# A nanobody against ketopantoate hydroxymethyltransferase

Target, ketopantoate hydroxymethyltransferase from Paenibacillaceae (possibly a single domain): MIESTLLKELATHVNTRIAKVVLNKTYVITEFTVKQVSKSVVNLEYMIPLGSVDSVSLIELRAADGTVLTSNDVYIPLTSDTIIKQPITVKEVA

Starting nanobody, numbered sequentially along the chain: DVQLVESGGGLVQPGGSLRLSCAASGRSISTYVIGWFRQAPGKAREFVVAIDPDGDTFDAVSLEGRFTISRDNAKNTVYLQINSLRPEDTAVYYCASLDSRKQYNLSNEKLYKYWGQGTLVTVSS

Predicted starting complex, target first:
């Protein structure tokens, strides 16, 4: 079993690598309102303003150099300023 | 403050490749987002691809990865490699510059402050 101390260290590394959010390949968000690690969870929050895109169909978390770290197909129609809360849990599987 | 000049357009056959250049002067491009747009006859100008100061690239979803952008800061030049050319790629191609921000839509041409004059790419057999 991976000890919780190491899982937290891995989550901290993931948090350090995440530099930006890219929506639909072309909308870039470089500021997070929350970006922190608690236990083995990376807690991310960011704002998608009304008018930025009509709907969100793809959310990528990227490193500064453009390496895609996470990629999620979604459907989020924007009818107001929207806060996205995105926890990333680092865990051992089976 | 920055002048952009595109070059490398011309007549190519379908399935061929072409490399466009965007040479900048007046200021270093090392701190700018540089984007490529294109305008086919009778169509609105559309976003193609962009590169940011860190080297991250952003493409229009509809282009299927056929367009590759690169940056040479020493030459103050950005390149656009276009592969597997199709007749629908026929357009005037423009490069443009954008200051980095906390949030921005790279496909929104209104955000780009400086524009080149364009270079024509024609794809026909």
């Amino acid at each position: 079993m991976i000890e919780s101390t190491l899982l937290k260290e891995l989550a901290t590394h993931v948090n350090t690598r995440i530099a930006k959010v890219v929506l639909n390949k072309t909308y870039v968000i470089t500021e997070f309102t929350v970006k922190q690690v608690s236990k083995s969870v990376v807690n991310l929050e960011y704002m998608i303003p009304l008018g930025s895109v009509d709907s969100v169909s793809l959310i990528e978390l990227r490193a500064a150099d453009g390496t895609v770290l996470t990629s999620n197909d979604v459907y989020i129609p924007l009818t107001s300023d929207t806060i996205i809360k995105q926890p990333i849990t680092v865990k051992e599987v089976a | 403050d920055v002048q952009l000049v595109e070059s490398g357009g011309g007549l190519v056959q379908p399935g061929g490749s072409l490399r466009l250049s965007c040479a900048a002067s007046g200021r270093s491009i090392s701190t700018y987002v540089i984007g490529w747009f294109r305008q086919a006859p009778g169509k609105a100008r559309e976003f193609v691809v962009a590169i940011d100061p860190d080297g991250d690239t952003f493409d229009a979803v509809s282009l299927e990865g056929r367009f590759t952008i690169s940056r040479d800061n020493a030459k103050n030049t950005v390149y656009l490699q276009i592969n597997s050319l199709r007749p629908e790629d026929t357009a005037v191609y423009y490069c443009a510059s954008l200051d980095s921000r906390k949030q921005y839509n790279l496909s929104n041409e209104k955000l780009y402050k400086y524009w080149g004059q364009g270079t024509l790419v024609t794809v026909s057999s």

All structures and effects on binding were computational predictions, and none was measured.

## The CDR3 loop

In round 1, predicted binding under p.Leu98Met/p.Asp99Arg/p.Gln103Arg was greatly improved, and this variant became the incumbent, the best design so far. Of these CDR3 positions, only 103 steadily touched the target. Gln103 had lain against the target's Tyr27, Ile29 and Pro49, hydrogen-bonding to Tyr27 and the Met47 backbone. Arg103 gave up the Tyr27 hydrogen bond but kept the rest, adding packing against Met47 and a salt bridge to Glu31. The binder's Asn105 also gained a hydrogen bond to target Thr26.

Arginine's long, charge-tipped side chain plausibly suited a nonpolar patch bordered by an acid, although no single replacement could be credited.

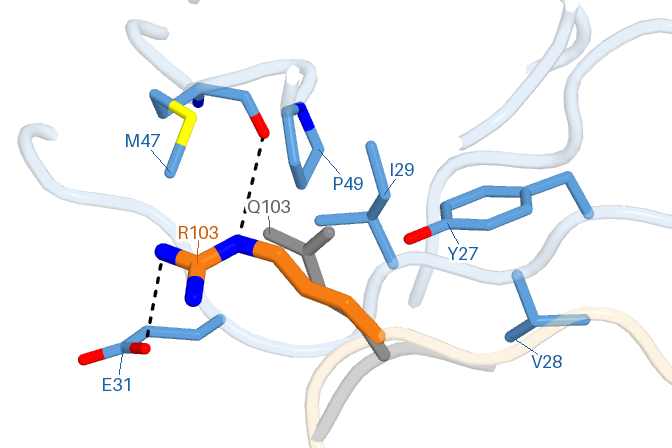
Position 103 under p.Gln103Arg, with the old side chain gray, the new one orange, and target Tyr27, Val28, Ile29, Glu31, Met47 and Pro49 blue. Throughout, dashed lines are the polar contacts of just the one model drawn; the description keeps to bonds found in a majority of the models.

In round 2, introducing p.Asn108Asp was predicted to leave binding about the same. Neither side chain at this CDR3 position made lasting contact with the target, so the added charge apparently had nothing to act on. Asn108 stayed.

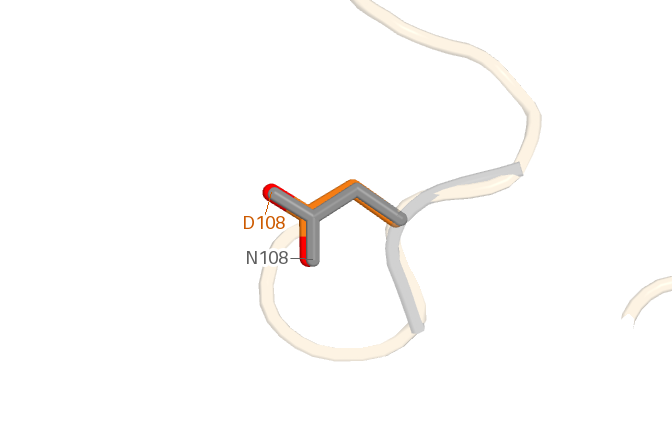
The p.Asn108Asp replacement, with no target residue near enough to draw.

## CDR2 and CDR3 along the target's strands

In round 3, the binder bearing p.Phe58Ile was modelled as engaging the target far less tightly than the incumbent. Phe58, in CDR2, had rested on the target's Val22, Val28 and Arg62, whereas the variant could not be placed reliably. A flat ring can cover valines and lie along an arginine, and the smaller, branched isoleucine probably could not span that surface.

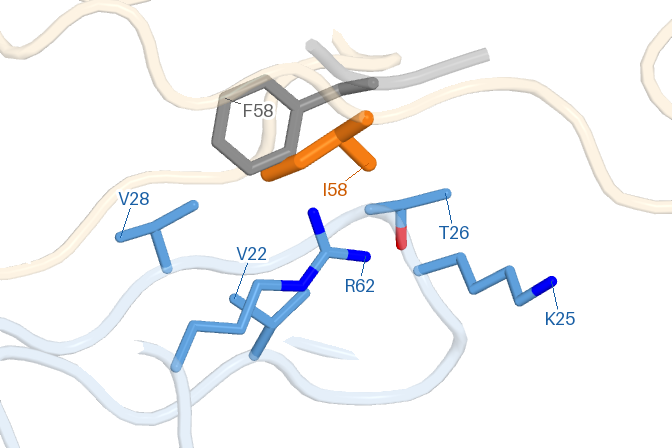
The p.Phe58Ile replacement beside target Val22, Lys25, Thr26, Val28 and Arg62.

In round 4, p.Ser107Ala rendered the binder stickier in the prediction and was carried forward. Serine and alanine at this CDR3 position both sat against the target's Thr26, so the contacts did not explain the gain. One possibility was that shedding a hydroxyl made the residue easier to bury.

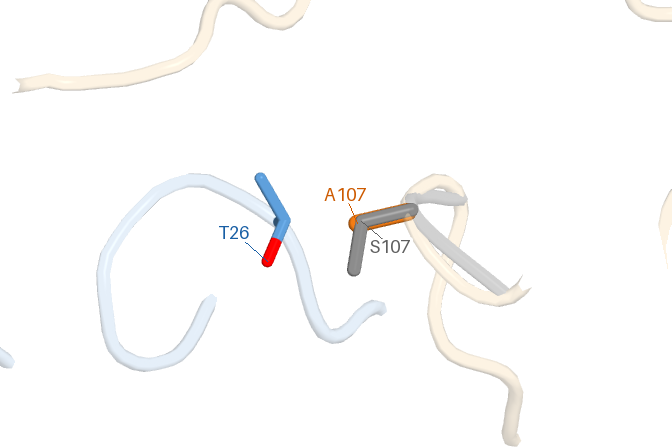
The p.Ser107Ala replacement next to target Thr26.

In round 5, computed affinity following p.Lys102Leu turned out much lower. Leucine preserved this CDR3 residue's backbone hydrogen bonds with the target's Thr30 and its packing against Glu31, leaving no lost contact to blame. Charge may have mattered: Lys102 had formed a salt bridge with Glu31 in the starting design, though not in this incumbent, and leucine offered that acid no attraction.

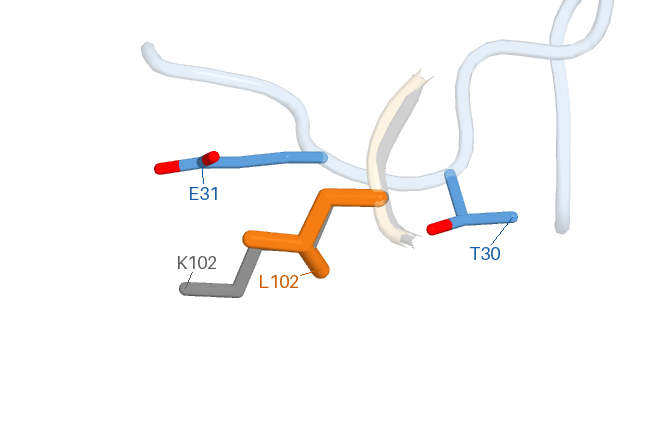
The p.Lys102Leu replacement with target Thr30 and Glu31.

In round 6, the p.Asp56Arg/p.Asn105Tyr/p.Leu106Gln variant was set against the incumbent, and its predicted binding was far inferior. No dependable bound arrangement emerged. In CDR2, Asp56 had formed salt bridges with the target's Lys20 and Arg62, which an arginine might repel. In CDR3, Asn105 had contacted target Thr26 and Tyr27, while Leu106 had paired backbones with Thr26 and leaned on Val28. Added bulk at 105 or polarity at 106 could also have hurt, but the effects could not be separated.

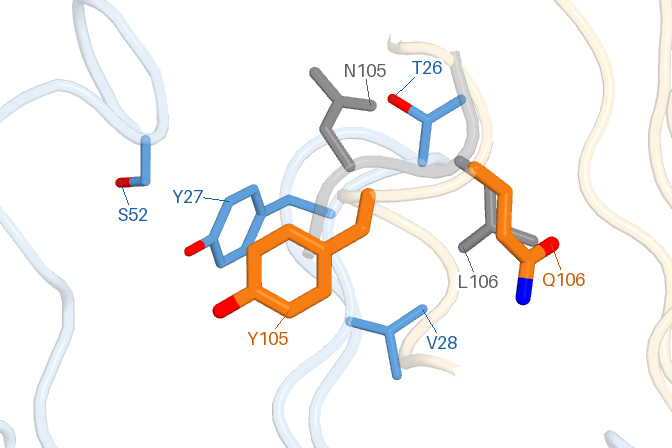
The p.Asn105Tyr/p.Leu106Gln replacements, laid onto the incumbent's pose near target Thr26, Tyr27, Val28 and Ser52.

In round 7, modelled binding under p.Phe58Leu was severely impaired. The ring's contacts with target Val22, Val28 and Arg62 again gave way to an uncertain placement. Leucine is greasy like isoleucine but branches farther out, so their shared result suggested that hydrophobicity could not stand in for the ring's size and shape.

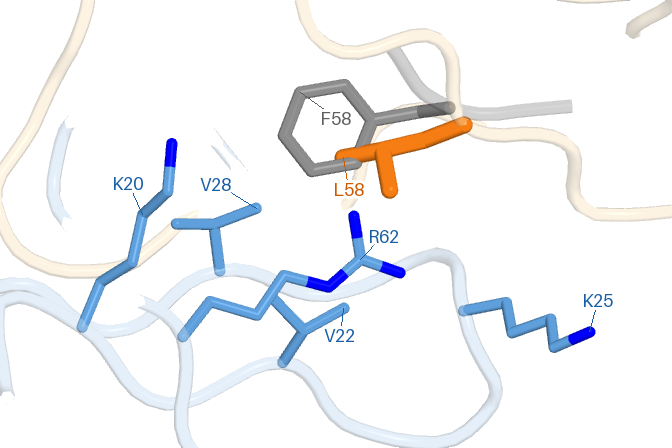
The p.Phe58Leu replacement among target Lys20, Val22, Lys25, Val28 and Arg62.

## The centre and rim of the interface

In round 8, introducing p.Asp59Asn was expected to leave binding essentially intact. Both side chains at this CDR2 position only grazed the target's Lys25 and Thr26. Despite the nearby lysine, the negative charge seemed to contribute little, and the incumbent stood.

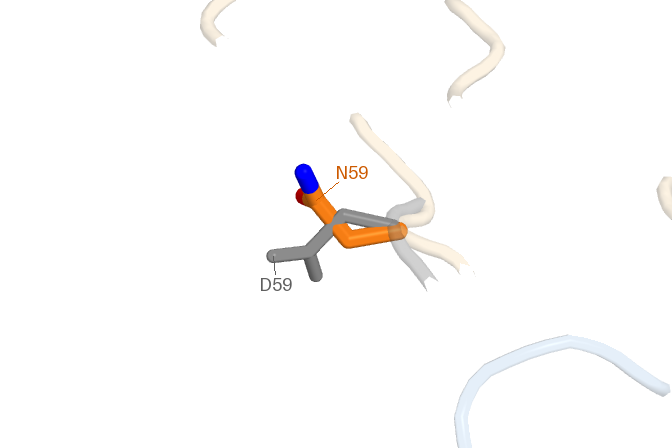
The p.Asp59Asn replacement, shown without target residues because none lay close enough.

In round 9, the binder bearing p.Arg101His was predicted to engage the target less tightly than the incumbent. Arg101, in CDR3, had only brushed the target's Thr30, while His101 hydrogen-bonded to it through the binder's backbone. Binder Lys102 gained a salt bridge to Glu31, and binder Asp56 lost contact with Asp65. These shifts did not readily explain the decline, though losing positive charge near the target's Glu31 may have contributed.

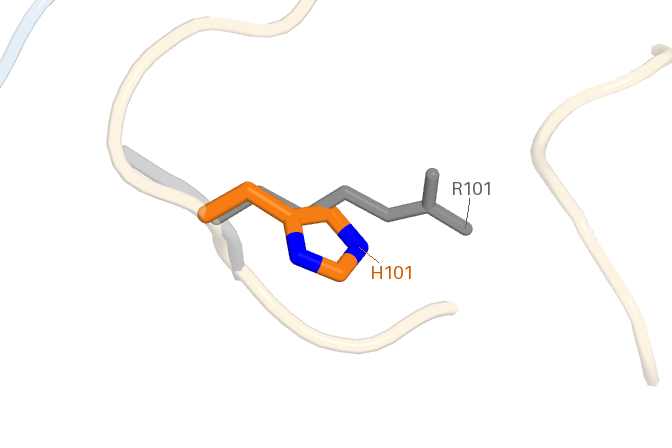
The p.Arg101His replacement, with no target residue within drawing range.

In round 10, p.Phe58Asn made the modelled binder far less sticky. Asparagine hydrogen-bonded to the target's Arg62 but supplied none of the ring's packing on Val22, Val28 and Arg62. The binder's framework Phe47, along with Asn105 and Ala107, also let go of target Thr26, although Lys102 gained its bridge to Glu31. A small polar group apparently could not make up for uncovering the valines.

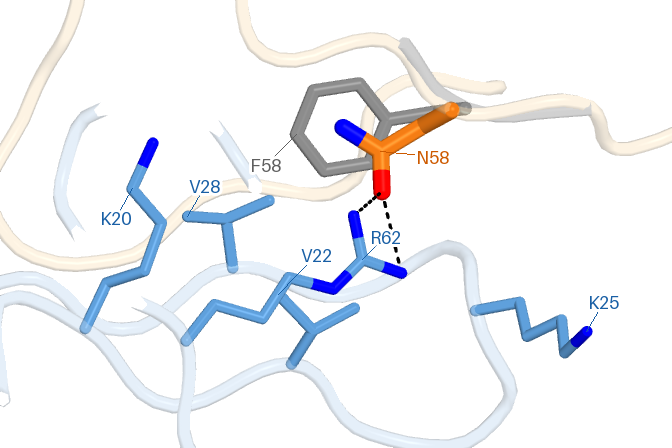
The p.Phe58Asn replacement facing target Lys20, Val22, Lys25, Val28 and Arg62.

In round 11, predicted affinity following p.Asn105Leu turned out much lower. Asn105 had hydrogen-bonded to the target's Thr26 and lain against Tyr27, and with leucine the complex had no trustworthy pose. Leucine is similar in size but lacks the amide, so polarity, or asparagine's influence on the shape of CDR3, probably mattered.

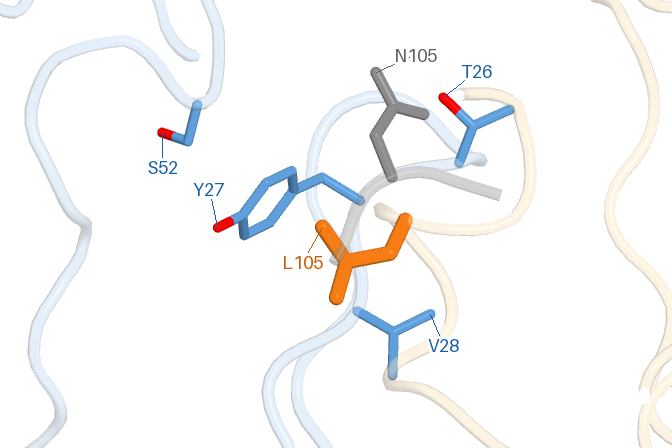
The p.Asn105Leu replacement, laid onto the incumbent's pose beside target Thr26, Tyr27, Val28 and Ser52.

In round 12, the p.Asp54Arg variant was compared with the incumbent, and its computed binding was practically indistinguishable. Either residue at this CDR2 position rested against Ala64 in a target loop. Tolerance of a charge reversal suggested an exposed site in this design, and Asp54 was retained.

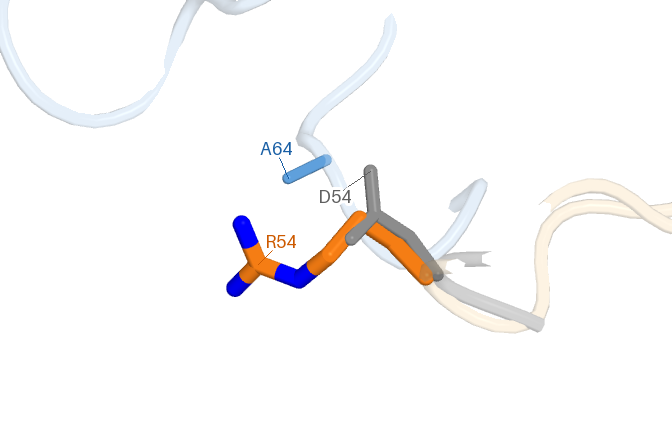
The p.Asp54Arg replacement beside target Ala64.

In round 13, predicted binding under p.Phe58Ile, now tested with Ala107 present, was again heavily impaired. This time a pose was obtained, in which Ile58 touched the target's Val22, Lys25 and Arg62 but missed Val28. Binder Phe47 and Asn105 lost their contacts with Thr26 and Asp56 lost Asp65, while Lys102 gained the Glu31 bridge. This supported the inference that the ring's reach helped seat the surrounding interface.

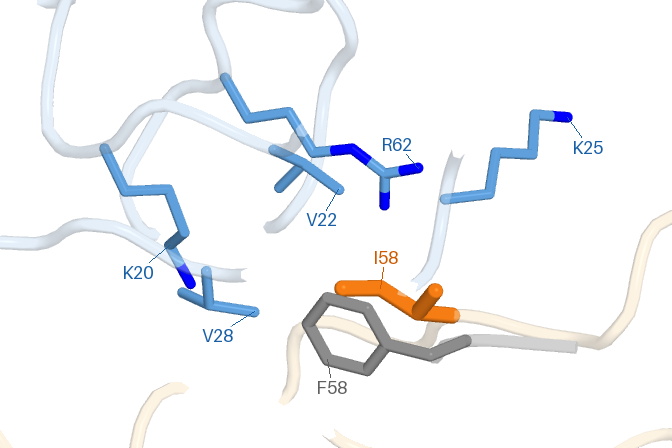
The p.Phe58Ile replacement with target Lys20, Val22, Lys25, Val28 and Arg62.

## The charged patches and the strand between them

In round 14, introducing p.Arg103Leu/p.Tyr104Met/p.Asn105Gln was predicted to lower binding sharply, and no convincing complex was obtained. Arg103 had covered the target's patch around Ile29 and bridged to Glu31. Tyr104 had both packed and paired backbones with target Val28, and Asn105 had contacted Thr26 and Tyr27. Removing a charge and a ring while lengthening the amide may have unsettled CDR3 along this strand, but each replacement's share remained unknown.

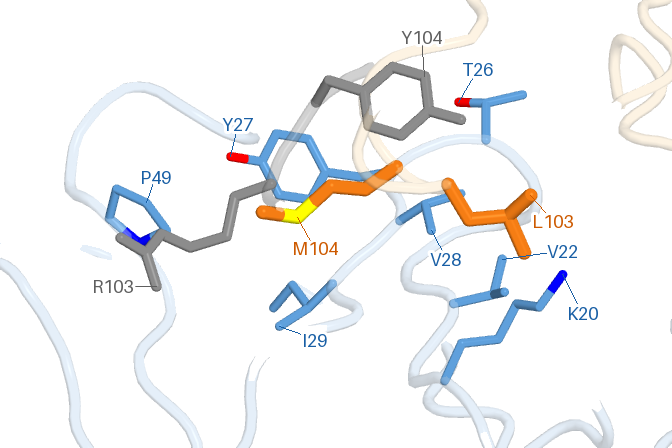
The p.Arg103Leu/p.Tyr104Met replacements, laid onto the incumbent's pose near target Lys20, Val22, Thr26, Tyr27, Val28, Ile29 and Pro49.

In round 15, the binder bearing p.Asp56Ala was modelled as engaging the target more tightly, and it became the incumbent. Asp56 had formed salt bridges with the target's Lys20 and Arg62 and touched Asp65 and Gly66, whereas alanine touched only Asp65. However, binder Asp54 now bridged to Lys20, Lys102 bridged to Glu31, and Leu106 settled against Thr26 as Asn105 and Ala107 lost their contacts with it.

Salt bridges carry a cost, because charged groups must shed water to form them. Alanine may have avoided that cost and eased repulsion from the target's Asp65, while a neighbouring acid served Lys20.

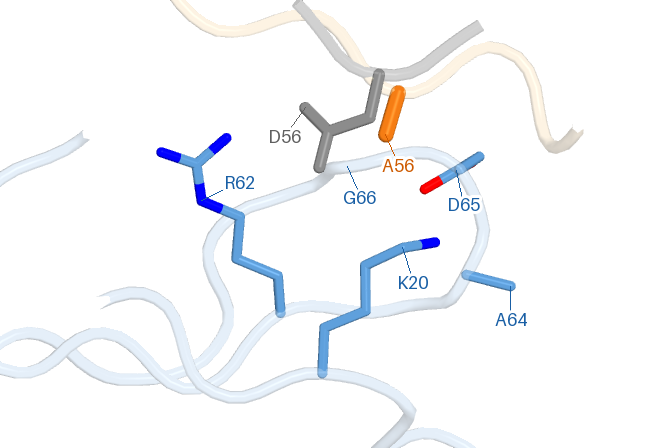
The p.Asp56Ala replacement among target Lys20, Arg62, Ala64, Asp65 and Gly66.

In round 16, p.Asp59Asn, retried on the new incumbent, rendered the binder no more or less sticky in the prediction. Acid and amide alike merely skimmed the target's Lys25, again suggesting a peripheral position. Asp59 stayed.

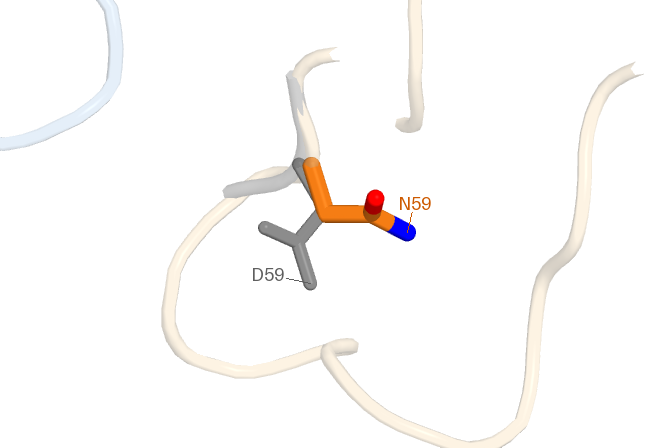
The p.Asp59Asn replacement, with no target residue close enough to appear.

In round 17, computed affinity following p.Arg103Ile turned out lower. Isoleucine still lay against the target's Tyr27 and Ile29, but lost arginine's contacts with Met47 and Pro49 and its salt bridge to Glu31. Binder Arg101 also lost the backbone hydrogen bond it had by then formed to Thr30, and Lys102 disengaged from Glu31. Made alone, this replacement suggested that length and a polar, charged tip added something beyond nonpolar packing.

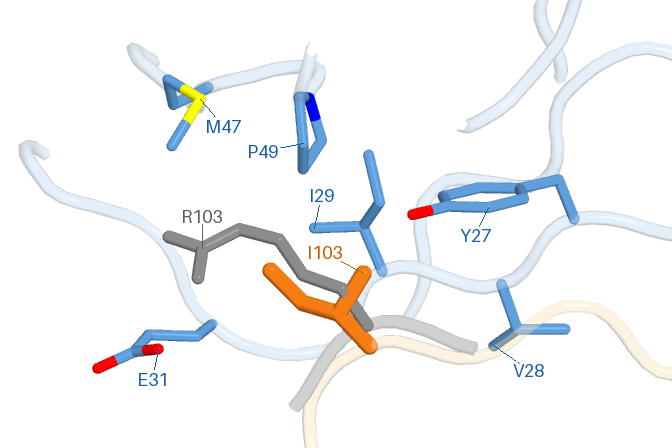
The p.Arg103Ile replacement with target Tyr27, Val28, Ile29, Glu31, Met47 and Pro49.

In round 18, the p.Phe58Glu/p.Arg103Phe/p.Asn105Leu variant was weighed against the incumbent, and its predicted binding was far inferior, with no reliable pose. It removed the ring covering target Lys20, Val22, Val28 and Arg62, the arginine reaching Glu31, and the amide beside Tyr27. Each position had already proved sensitive on its own, so any of these replacements could have contributed.

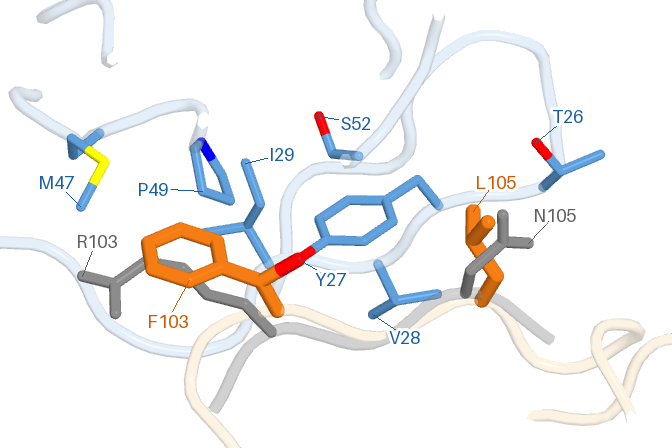
The p.Arg103Phe/p.Asn105Leu replacements near target Thr26, Tyr27, Val28, Ile29, Met47, Pro49 and Ser52.

## The complete interface

The best design overall came from round 15 and carried p.Asp56Ala/p.Leu98Met/p.Asp99Arg/p.Gln103Arg/p.Ser107Ala. Its interface was confidently modelled, and its predicted binding was far better than the starting nanobody's.

Its sequence: DVQLVESGGGLVQPGGSLRLSCAASGRSISTYVIGWFRQAPGKAREFVVAIDPDGATFDAVSLEGRFTISRDNAKNTVYLQINSLRPEDTAVYYCASMRSRKRYNLANEKLYKYWGQGTLVTVSS

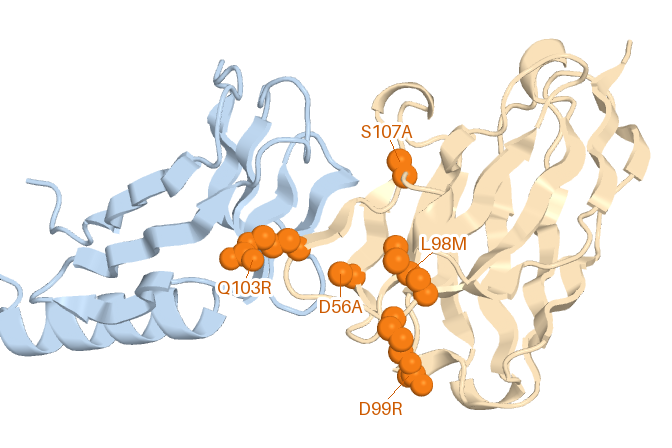
The whole final complex, with the target pale blue, the binder pale orange, and side chains differing from the start as orange spheres.

The predictions favored a binder whose CDR3 residues 102, 104 and 106 paired backbones with the target's Thr30, Val28 and Thr26. Along that stretch, they favored Lys102 near the target's Glu31, a long, basic Arg103 reaching across the Tyr27, Ile29, Met47 and Pro49 patch, and a small, polar Asn105 beside Tyr27. Arg101 and Ala107 were preferred on the flanks. Tyr104 and Leu106 covered target Val28 but were never varied alone.

In CDR2, the predictions favored aromatic Phe58 over the target's Val22, Val28 and Arg62, and a small, neutral Ala56 beside Asp65, with binder Asp52 and Asp54 pairing with Lys20. Positions 59 and 108 tolerated swaps between acid and amide, and 54 tolerated arginine while Asp56 was still present.

The changes to avoid, by these predictions, were aliphatic or small polar residues at 58, loss of positive charge at 101 to 103, and leucine at 105.